# Mutating a minibinder against the DipZ thioredoxin-like C-terminal domain-containing protein

The target, from Actinomycetota: MPLNGFALDGVWRVADESATARGGSALEAHFQARRVFLVLSSKGNRRRAVRVLLDGRPVSAAEAGADVRDGRLEVAAQRLYRLVSLPEVEDRTLRLELPPDVTGYAFTFG

The starting binder: QYLKAMSVGDGGVFLFSAKILPADKNGNVKMKKKLSKEEFIKLAKEMFKKITKNFSKEDKEELKKQIEKLFKKL

Co-folded model of the target and the binder:
């Protein structure tokens, strides 16, 4: 995957302004930045856990954004989730593994 | 398949939209051209206005910083 590329794996339902995980769902992104953010929601505001990996390994406490603990992001309300926070700009590959009924709207890094 | 982020320097944005995600496999538009930078910025601004309706002040401010950082460089 080239720098600034991203891909959706597995089953997703794509709408005009969102995409919802439907089964075996993952997102991969190759970024060069220190922080990564996502706008996500969960159907019915139920808590759903998303696994957060950097370069094939669960994100560590030193790499995790404020919303990630033990390599997991708990998604409920529609908000800006903070996934990755590095002390300096690095070239990394993010992978998210999402349960069904988690919806993504936007992915930002920088 | 993969998509490219709209990026400048050390930042970037991916939008989860049928307008920029790959067309589906049968009978769907395959010749849809890539959005111009101006079209992408317009889509991003419209989407962000809708998706942040109920955000906290902190989340609105952080997203605004990220978007301004990116779009001022474009």

All structures and binding outcomes here are computed predictions, and none has been measured in an assay.

## The binder's second strand and nearby loops

Problem 1. Binder Phe16 nestles among target Phe6, Ala19, Leu27, Tyr105 and their neighbors, with backbone hydrogen bonds to Ser18 and Tyr105. Is the Phe16Ser variant predicted to be a stronger binder?

Solution. No, far weaker. No reliable bound structure emerges, probably because small, polar serine leaves a hydrophobic pocket empty. The starting design remains the incumbent, the best so far.

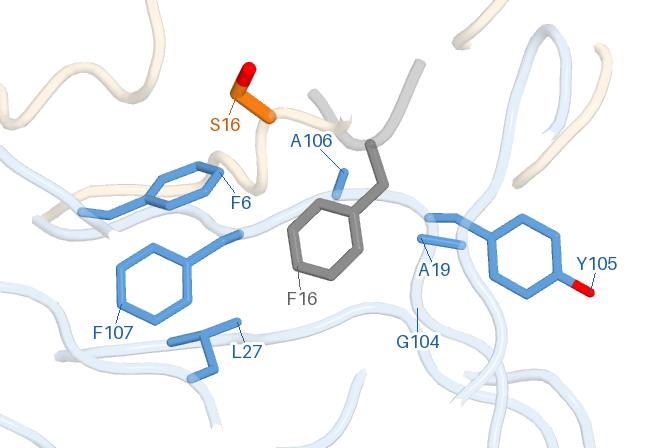
Phe16Ser overlaid on the earlier pose near target Phe6, Leu27 and Tyr105, with the old side chain gray, the new one orange and target residues blue. The close-ups each come from a single predicted structure, whose polar contacts are dashed; the description keeps to bonds found in a majority of the models.

Problem 2. Binder Gly11, in the second strand, grazes target Phe109 and Gly110. Would you expect Gly11Glu to loosen the modelled hold on the target?

Solution. No, the predicted hold tightens, and this variant becomes the incumbent. Glu11 touches no more than glycine does, but binder Asp10 gains target Ala33 and Val89, and binder Gln66 hydrogen-bonds to target Thr108. The benefit may be indirect, perhaps from a less flexible strand.

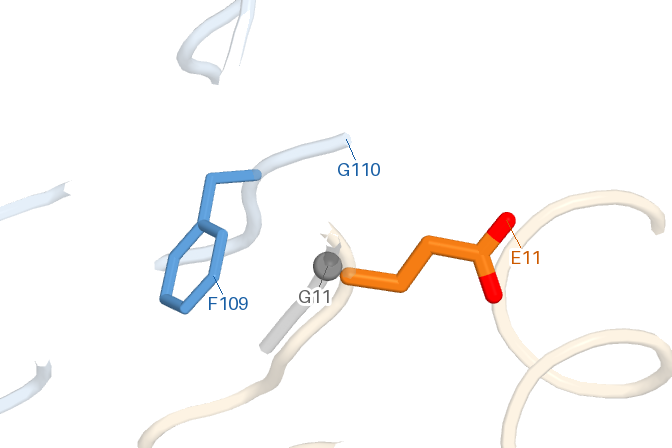
Gly11Glu beside target Phe109 and Gly110.

Problem 3. Binder Lys4, in a loop, brushes target Pro2, Leu3 and Asn4, while Glu11 skims Phe109 and Gly110. True or false: Lys4Trp/Glu11Ala strengthens predicted binding.

Solution. False; predicted binding gets weaker. Trp4 rests on target Gly5 and Ala11 stays peripheral, while binder Ala5 loses target Phe109 and Gln66 loses its bond to Thr108. Either mutation could be responsible, and neither is kept.

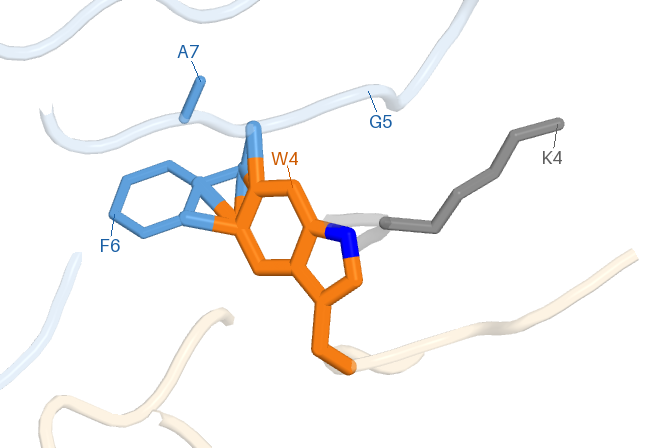
Lys4Trp near target Gly5, Phe6 and Ala7, with the old binder overlaid on the new pose.

Problem 4. Binder Phe14 lies against target Phe6 and pairs its backbone with Phe107. Does Phe14Gln compromise predicted recognition of the target?

Solution. No, predicted recognition is essentially unaffected, and the incumbent stands. Gln14 keeps the backbone bond and lies against both target rings, suggesting that this position needs no ring of its own.

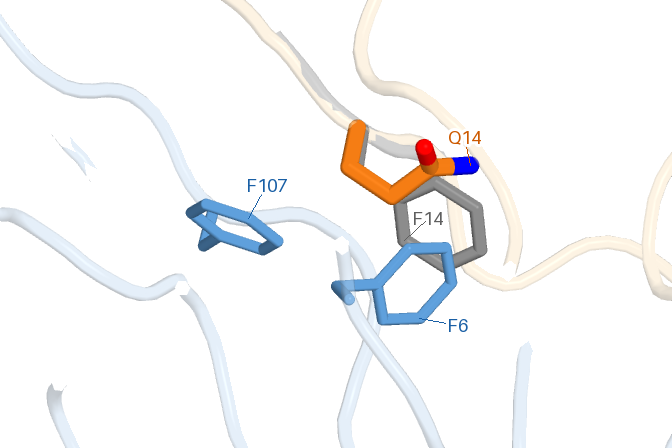
Phe14Gln with target Phe6 and Phe107.

## The helices and the strands beside them

Problem 5. Binder Lys50, in the first helix, forms a salt bridge with target Glu17. Is Lys50Phe predicted to make a stronger binder?

Solution. No, a weaker one, so it is dropped. Phe50 contacts target Glu17 and Tyr105, but the salt bridge is gone and binder Phe48 loses target Ala106. A neutral ring seems a poor substitute for a positive charge beside this carboxylate.

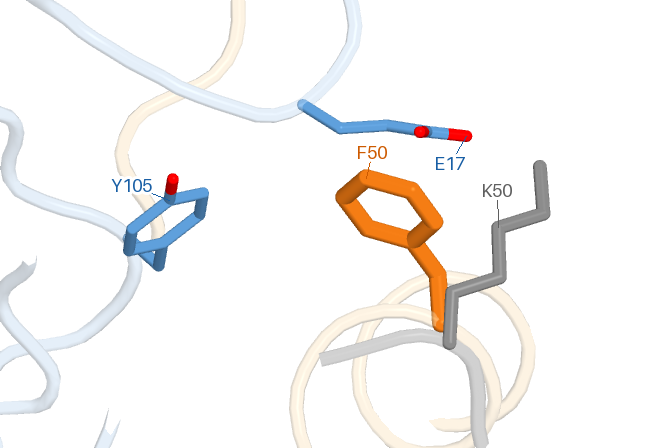
Lys50Phe with target Glu17 and Tyr105.

Problem 6. Binder Leu15 hardly reaches target Tyr105 and Ala106. Glu62, in the second helix, forms a salt bridge with target Arg35 and leans on Phe37 and Leu80. Would you expect Leu15Phe/Glu62Tyr to loosen the modelled hold?

Solution. Yes, the predicted hold loosens greatly, and the pair is discarded. Phe15 meets target Ala106, which binder Phe48 loses. Tyr62 retains the packing without the salt bridge. Both crowding and lost charge pairing are plausible, and this trial cannot separate them.

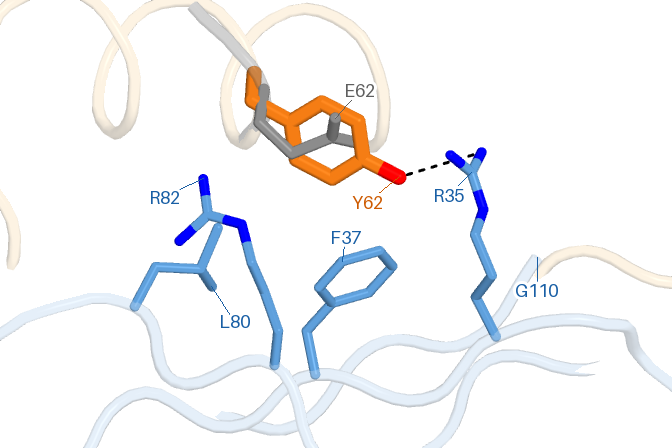
Glu62Tyr near target Arg35, Phe37 and Leu80.

Problem 7. Binder Phe14 contacts target Phe6 and the Phe107 backbone, while Leu15 grazes Tyr105 and Ala106. True or false: Phe14Ala/Leu15Thr strengthens predicted binding.

Solution. False; predicted binding declines, and the incumbent stays. Both positions keep their contacts, but binder Leu21 loses target Leu8 and Val14, and Gln66 its bond to Thr108. Shrinking two neighboring side chains may undermine the binder's own packing, though their separate effects are unknown.

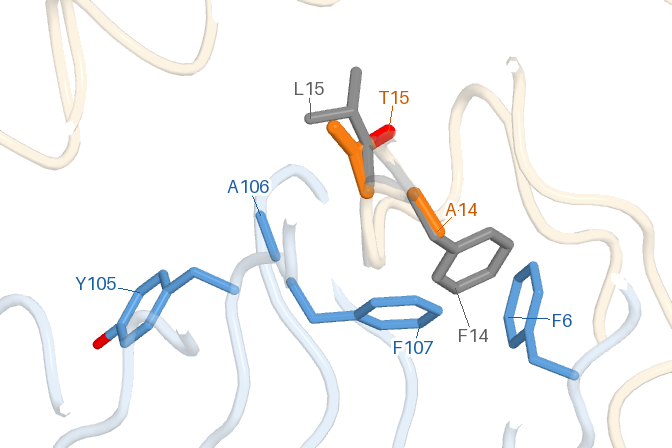
Phe14Ala/Leu15Thr near target Phe6, Tyr105, Ala106 and Phe107.

Problem 8. Binder Lys50 pairs with target Glu17, while Ile51 sits against Val39 and Tyr105 and hydrogen-bonds through its backbone to Gln78. Does Lys50Ile/Ile51Asn compromise predicted recognition?

Solution. Yes, severely: the prediction gives no dependable complex, and neither mutation is kept. The pair removes a salt bridge and puts a polar amide on a hydrophobic patch, and either could contribute.

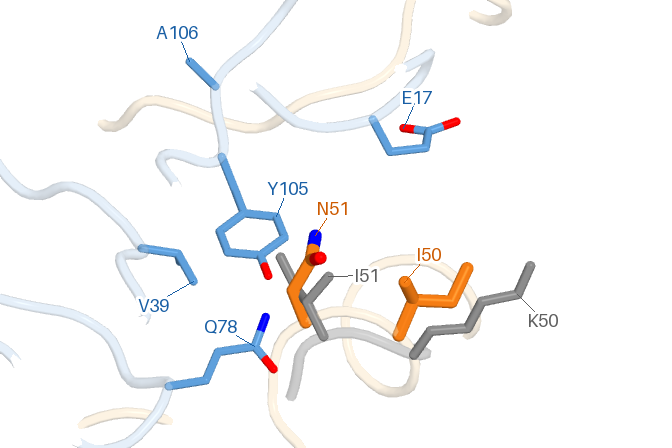
Lys50Ile/Ile51Asn near target Glu17, Val39, Gln78 and Tyr105.

Problem 9. Neither binder Val8, in the first strand, nor Ile67, in the second helix, has a lasting target contact. Is the Val8Ala/Ile67Phe variant predicted to be a stronger binder?

Solution. Yes, stronger, and it becomes the incumbent. Ala8 stays clear of the target, while Phe67 reaches target Thr108. Binder Phe16 gains target Leu38 and Leu63 gains Val39, although a few other contacts lapse. The ring may fill a gap, but the credit belongs to the pair.

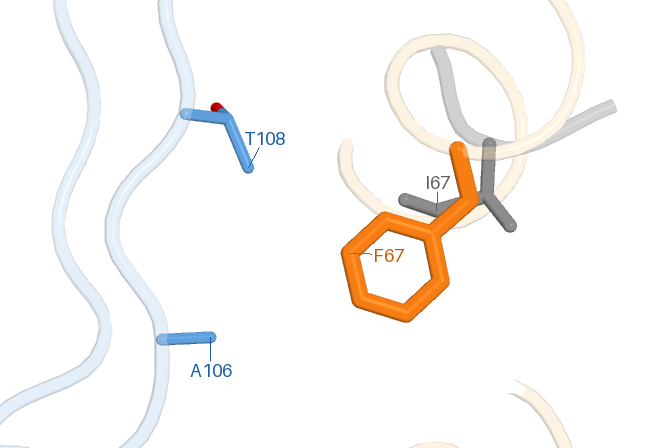
Ile67Phe beside target Ala106 and Thr108.

## The N-terminal segment, pocket loop and second helix

Problem 10. Binder Lys4 lightly touches target Leu3 and Asn4. Would you expect Lys4Gln to loosen the modelled hold?

Solution. No, the predicted hold is about the same, so Lys4 stays. Gln4 merely skims the target from Pro2 to Gly5, and binder Ala5 loses target Phe109. The charge here appears dispensable.

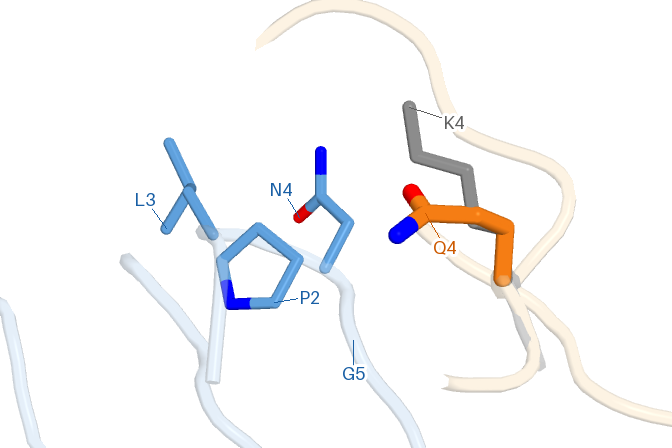
Lys4Gln along target Pro2, Leu3, Asn4 and Gly5.

Problem 11. Binder Phe16 fills the pocket lined by target Ala19, Leu27, Leu38 and Tyr105. Asp59, in the second helix, forms salt bridges with target Arg79 and Arg82 and bonds to the Leu80 backbone. True or false: Phe16Ser/Asp59Tyr strengthens predicted binding.

Solution. False; predicted binding is far weaker, with no trustworthy pose, and the incumbent holds. Phe16Ser alone has the same effect in trial 1, so this says little about Asp59, although tyrosine could not replace its salt bridges.

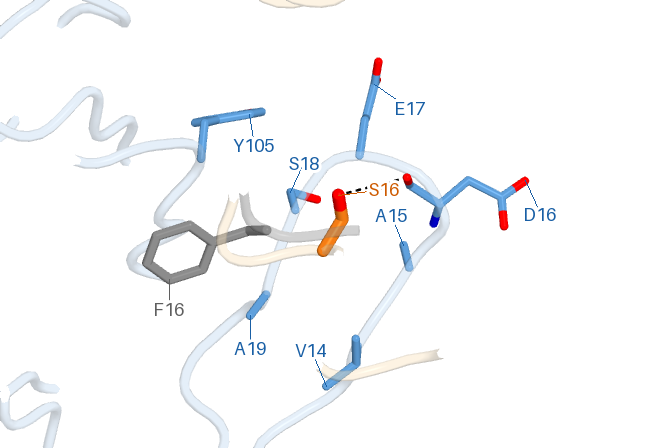
Phe16Ser near target Ser18, Ala19 and Tyr105.

Problem 12. Binder Ala5 makes a backbone hydrogen bond with target Asn4 and touches Phe109. Does Ala5Pro compromise predicted recognition?

Solution. No, predicted recognition barely changes, and Ala5 is retained. The backbone bond disappears, consistent with proline's lack of an amide hydrogen, but Pro5 contacts both target Phe6 and Phe109. That packing may offset the loss.

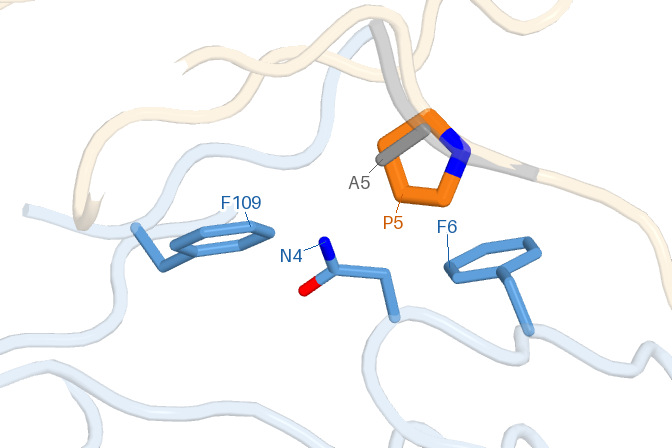
Ala5Pro with target Asn4, Phe6 and Phe109.

Problem 13. Binder Phe67 rests on target Thr108. Is the Phe67Asp variant predicted to bind more strongly?

Solution. No, more weakly, so Phe67 stays. Asp67 makes no stable target contact, and binder Phe16 and Leu63 lose the contacts gained in trial 9. This suggests that the site suits a large hydrophobic side chain better than a short, charged one.

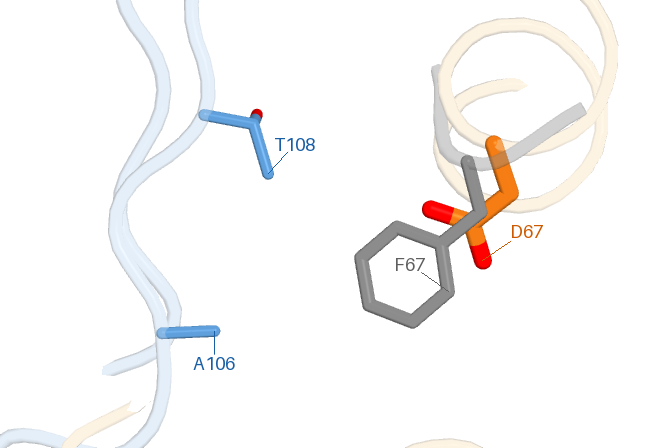
Phe67Asp beside target Ala106 and Thr108.

Problem 14. Binder Ser17, next to Phe16 in the loop, hydrogen-bonds to the backbone of target Asp16. Would you expect Ser17Phe to loosen the modelled hold?

Solution. Yes, the predicted hold loosens, and the mutation is dropped. Phe17 lies on target Glu17 without the hydrogen bond, and binder Phe16 loses target Leu38. A small hydroxyl probably suits this acidic loop better than a ring does.

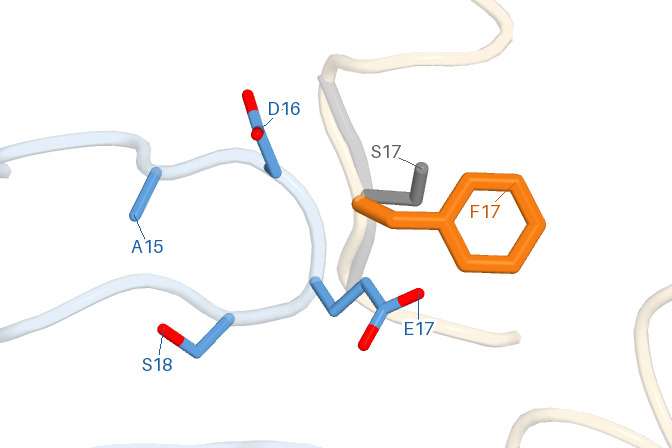
Ser17Phe against target Ala15, Asp16, Glu17 and Ser18.

Problem 15. Binder Leu3 packs against target Phe6 and pairs with its backbone. True or false: Leu3Asp strengthens predicted binding.

Solution. False; predicted binding is much weaker, and Leu3 stays. Asp3 leaves target Phe6 and only grazes Leu8, Asp9 and Gly10. Binder Tyr2 loses target Met1 and Pro2, and Ala5 its bond to Asn4. Replacing a hydrophobic anchor with a charge apparently shifts the whole segment.

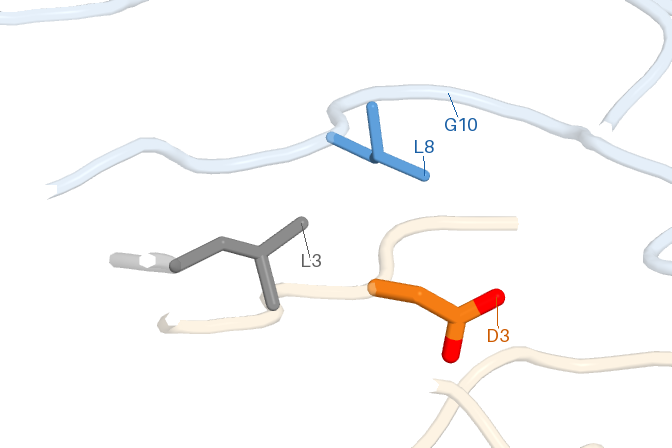
Leu3Asp near target Leu8 and Gly10, with the old binder overlaid on the new pose.

## The binder's strands and their connecting loops

Problem 16. Binder Glu11 skims target Phe109 and Gly110, and Gly12 pairs its backbone with Phe109. Does Glu11Leu/Gly12Trp compromise predicted recognition?

Solution. Yes, predicted recognition suffers badly, and the pair is discarded. Both new residues bond to the target Phe109 backbone, and Trp12 also contacts Asn4, Phe31 and Phe109. Yet binder Tyr2, Ala5 and Leu63 each lose packing. Tryptophan may displace its neighbors, though losing Glu11 could matter too.

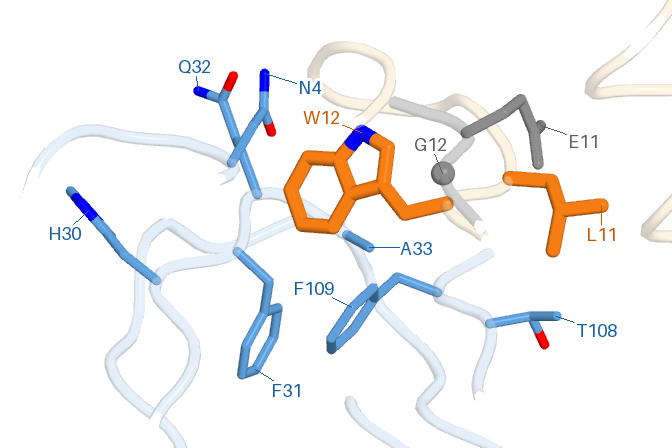
Glu11Leu/Gly12Trp near target Asn4, Phe31 and Phe109.

Problem 17. Binder Pro22, in the third strand, has no persistent target contact. Is the Pro22Lys variant predicted to be a stronger binder?

Solution. Yes, stronger, making it the incumbent. Lys22 only brushes target Val14, but binder Gly27 now pairs its backbone with target Trp12. Binder Val29 and Phe16 gain target Leu8, which Leu21 gives up. Removing proline's constraint may let the fourth strand settle against the target.

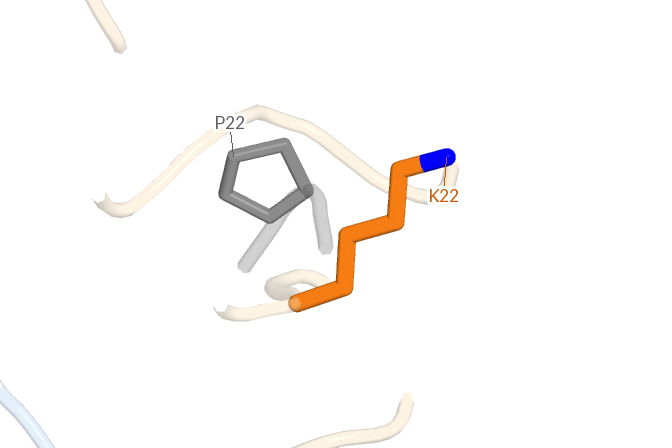
Pro22Lys with the old binder overlaid on the new pose and no target residue close enough to draw.

Problem 18. Binder Ser17 still hydrogen-bonds to the target Asp16 backbone. Would you expect Ser17Leu to loosen the modelled hold?

Solution. Yes, the predicted hold loosens, so serine stays. Leu17 touches target Glu17 but lacks the hydrogen bond, and binder Phe16 loses target Phe6 and Leu38. As with phenylalanine, hydrophobic bulk here seems to unsettle the neighboring anchor.

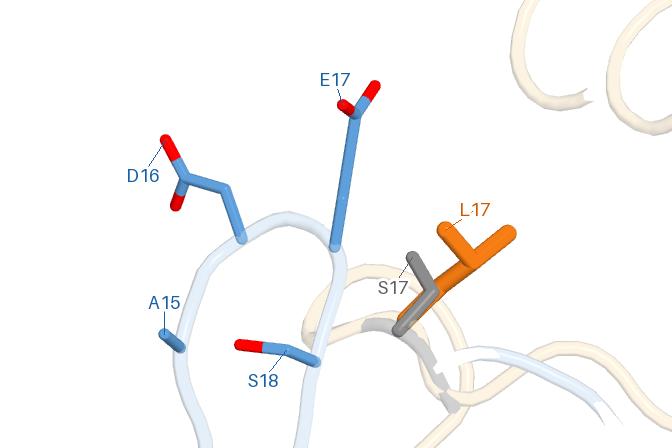
Ser17Leu against target Ala15, Asp16, Glu17 and Ser18.

Problem 19. Binder Asp10, in a loop, makes glancing contact with target Gln32, Ala33, Val89, Phe109 and Gly110. True or false: Asp10Glu strengthens predicted binding.

Solution. False; predicted binding is essentially unchanged, and the incumbent stands. Glu10 reaches target Val89, while binder Lys65 comes near the like-charged target Arg35. These effects may cancel, or both may be minor.

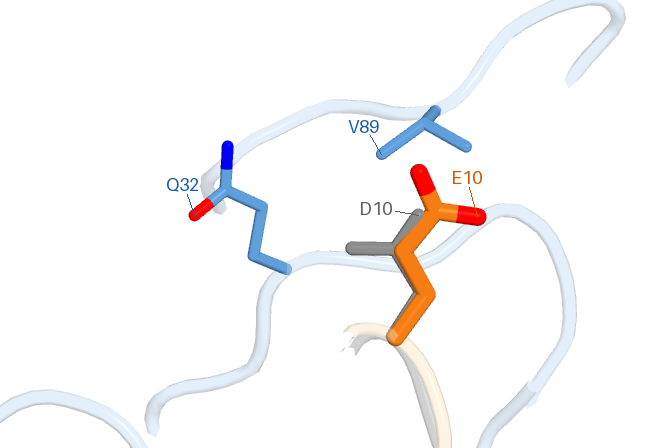
Asp10Glu with target Gln32 and Val89.

## What the target wants from a binder

The best design comes from trial 17, carries Val8Ala/Gly11Glu/Pro22Lys/Ile67Phe, and is predicted to bind far better than the start.

Its sequence: QYLKAMSAGDEGVFLFSAKILKADKNGNVKMKKKLSKEEFIKLAKEMFKKITKNFSKEDKEELKKQFEKLFKKL

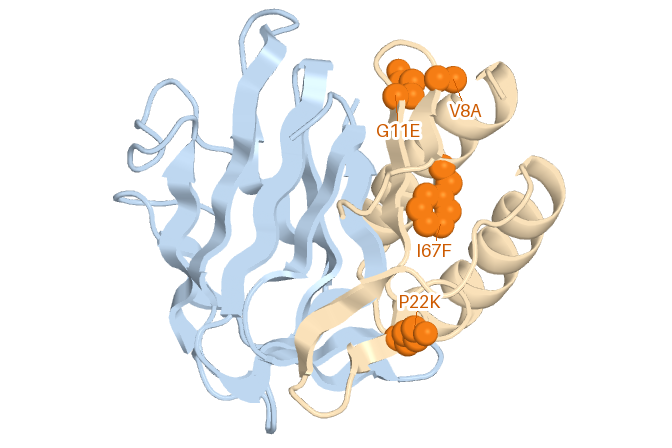
The final complex, with the target pale blue, the binder pale orange and side chains that differ from the start as orange spheres.

The predictions favor hydrophobic anchors: binder Phe16 in the pocket around target Leu27 and Tyr105, Leu3 on target Phe6, and Phe67 on target Thr108. Beside the pocket, they favor small, polar Ser17 bonding to the target Asp16 backbone, and positively charged Lys50 opposite target Glu17.

The modelled interface also uses binder Ile51 on target Val39, and acidic Asp59 and Glu62 against target Arg79, Arg82 and Arg35, though these are mutated only in pairs. Backbone bonds join binder Gly12, Phe14 and Gly27 to target Phe109, Phe107 and Trp12. Glu11 and Lys22 appear to help indirectly, while binder positions 4, 5, 10 and 14 each tolerate some substitution.

The predictions disfavor small polar or charged replacements for the anchors, hydrophobic bulk at position 17, loss of the Lys50 salt bridge and, less certainly, a large side chain at position 12. A new contact is of little use when it costs established ones.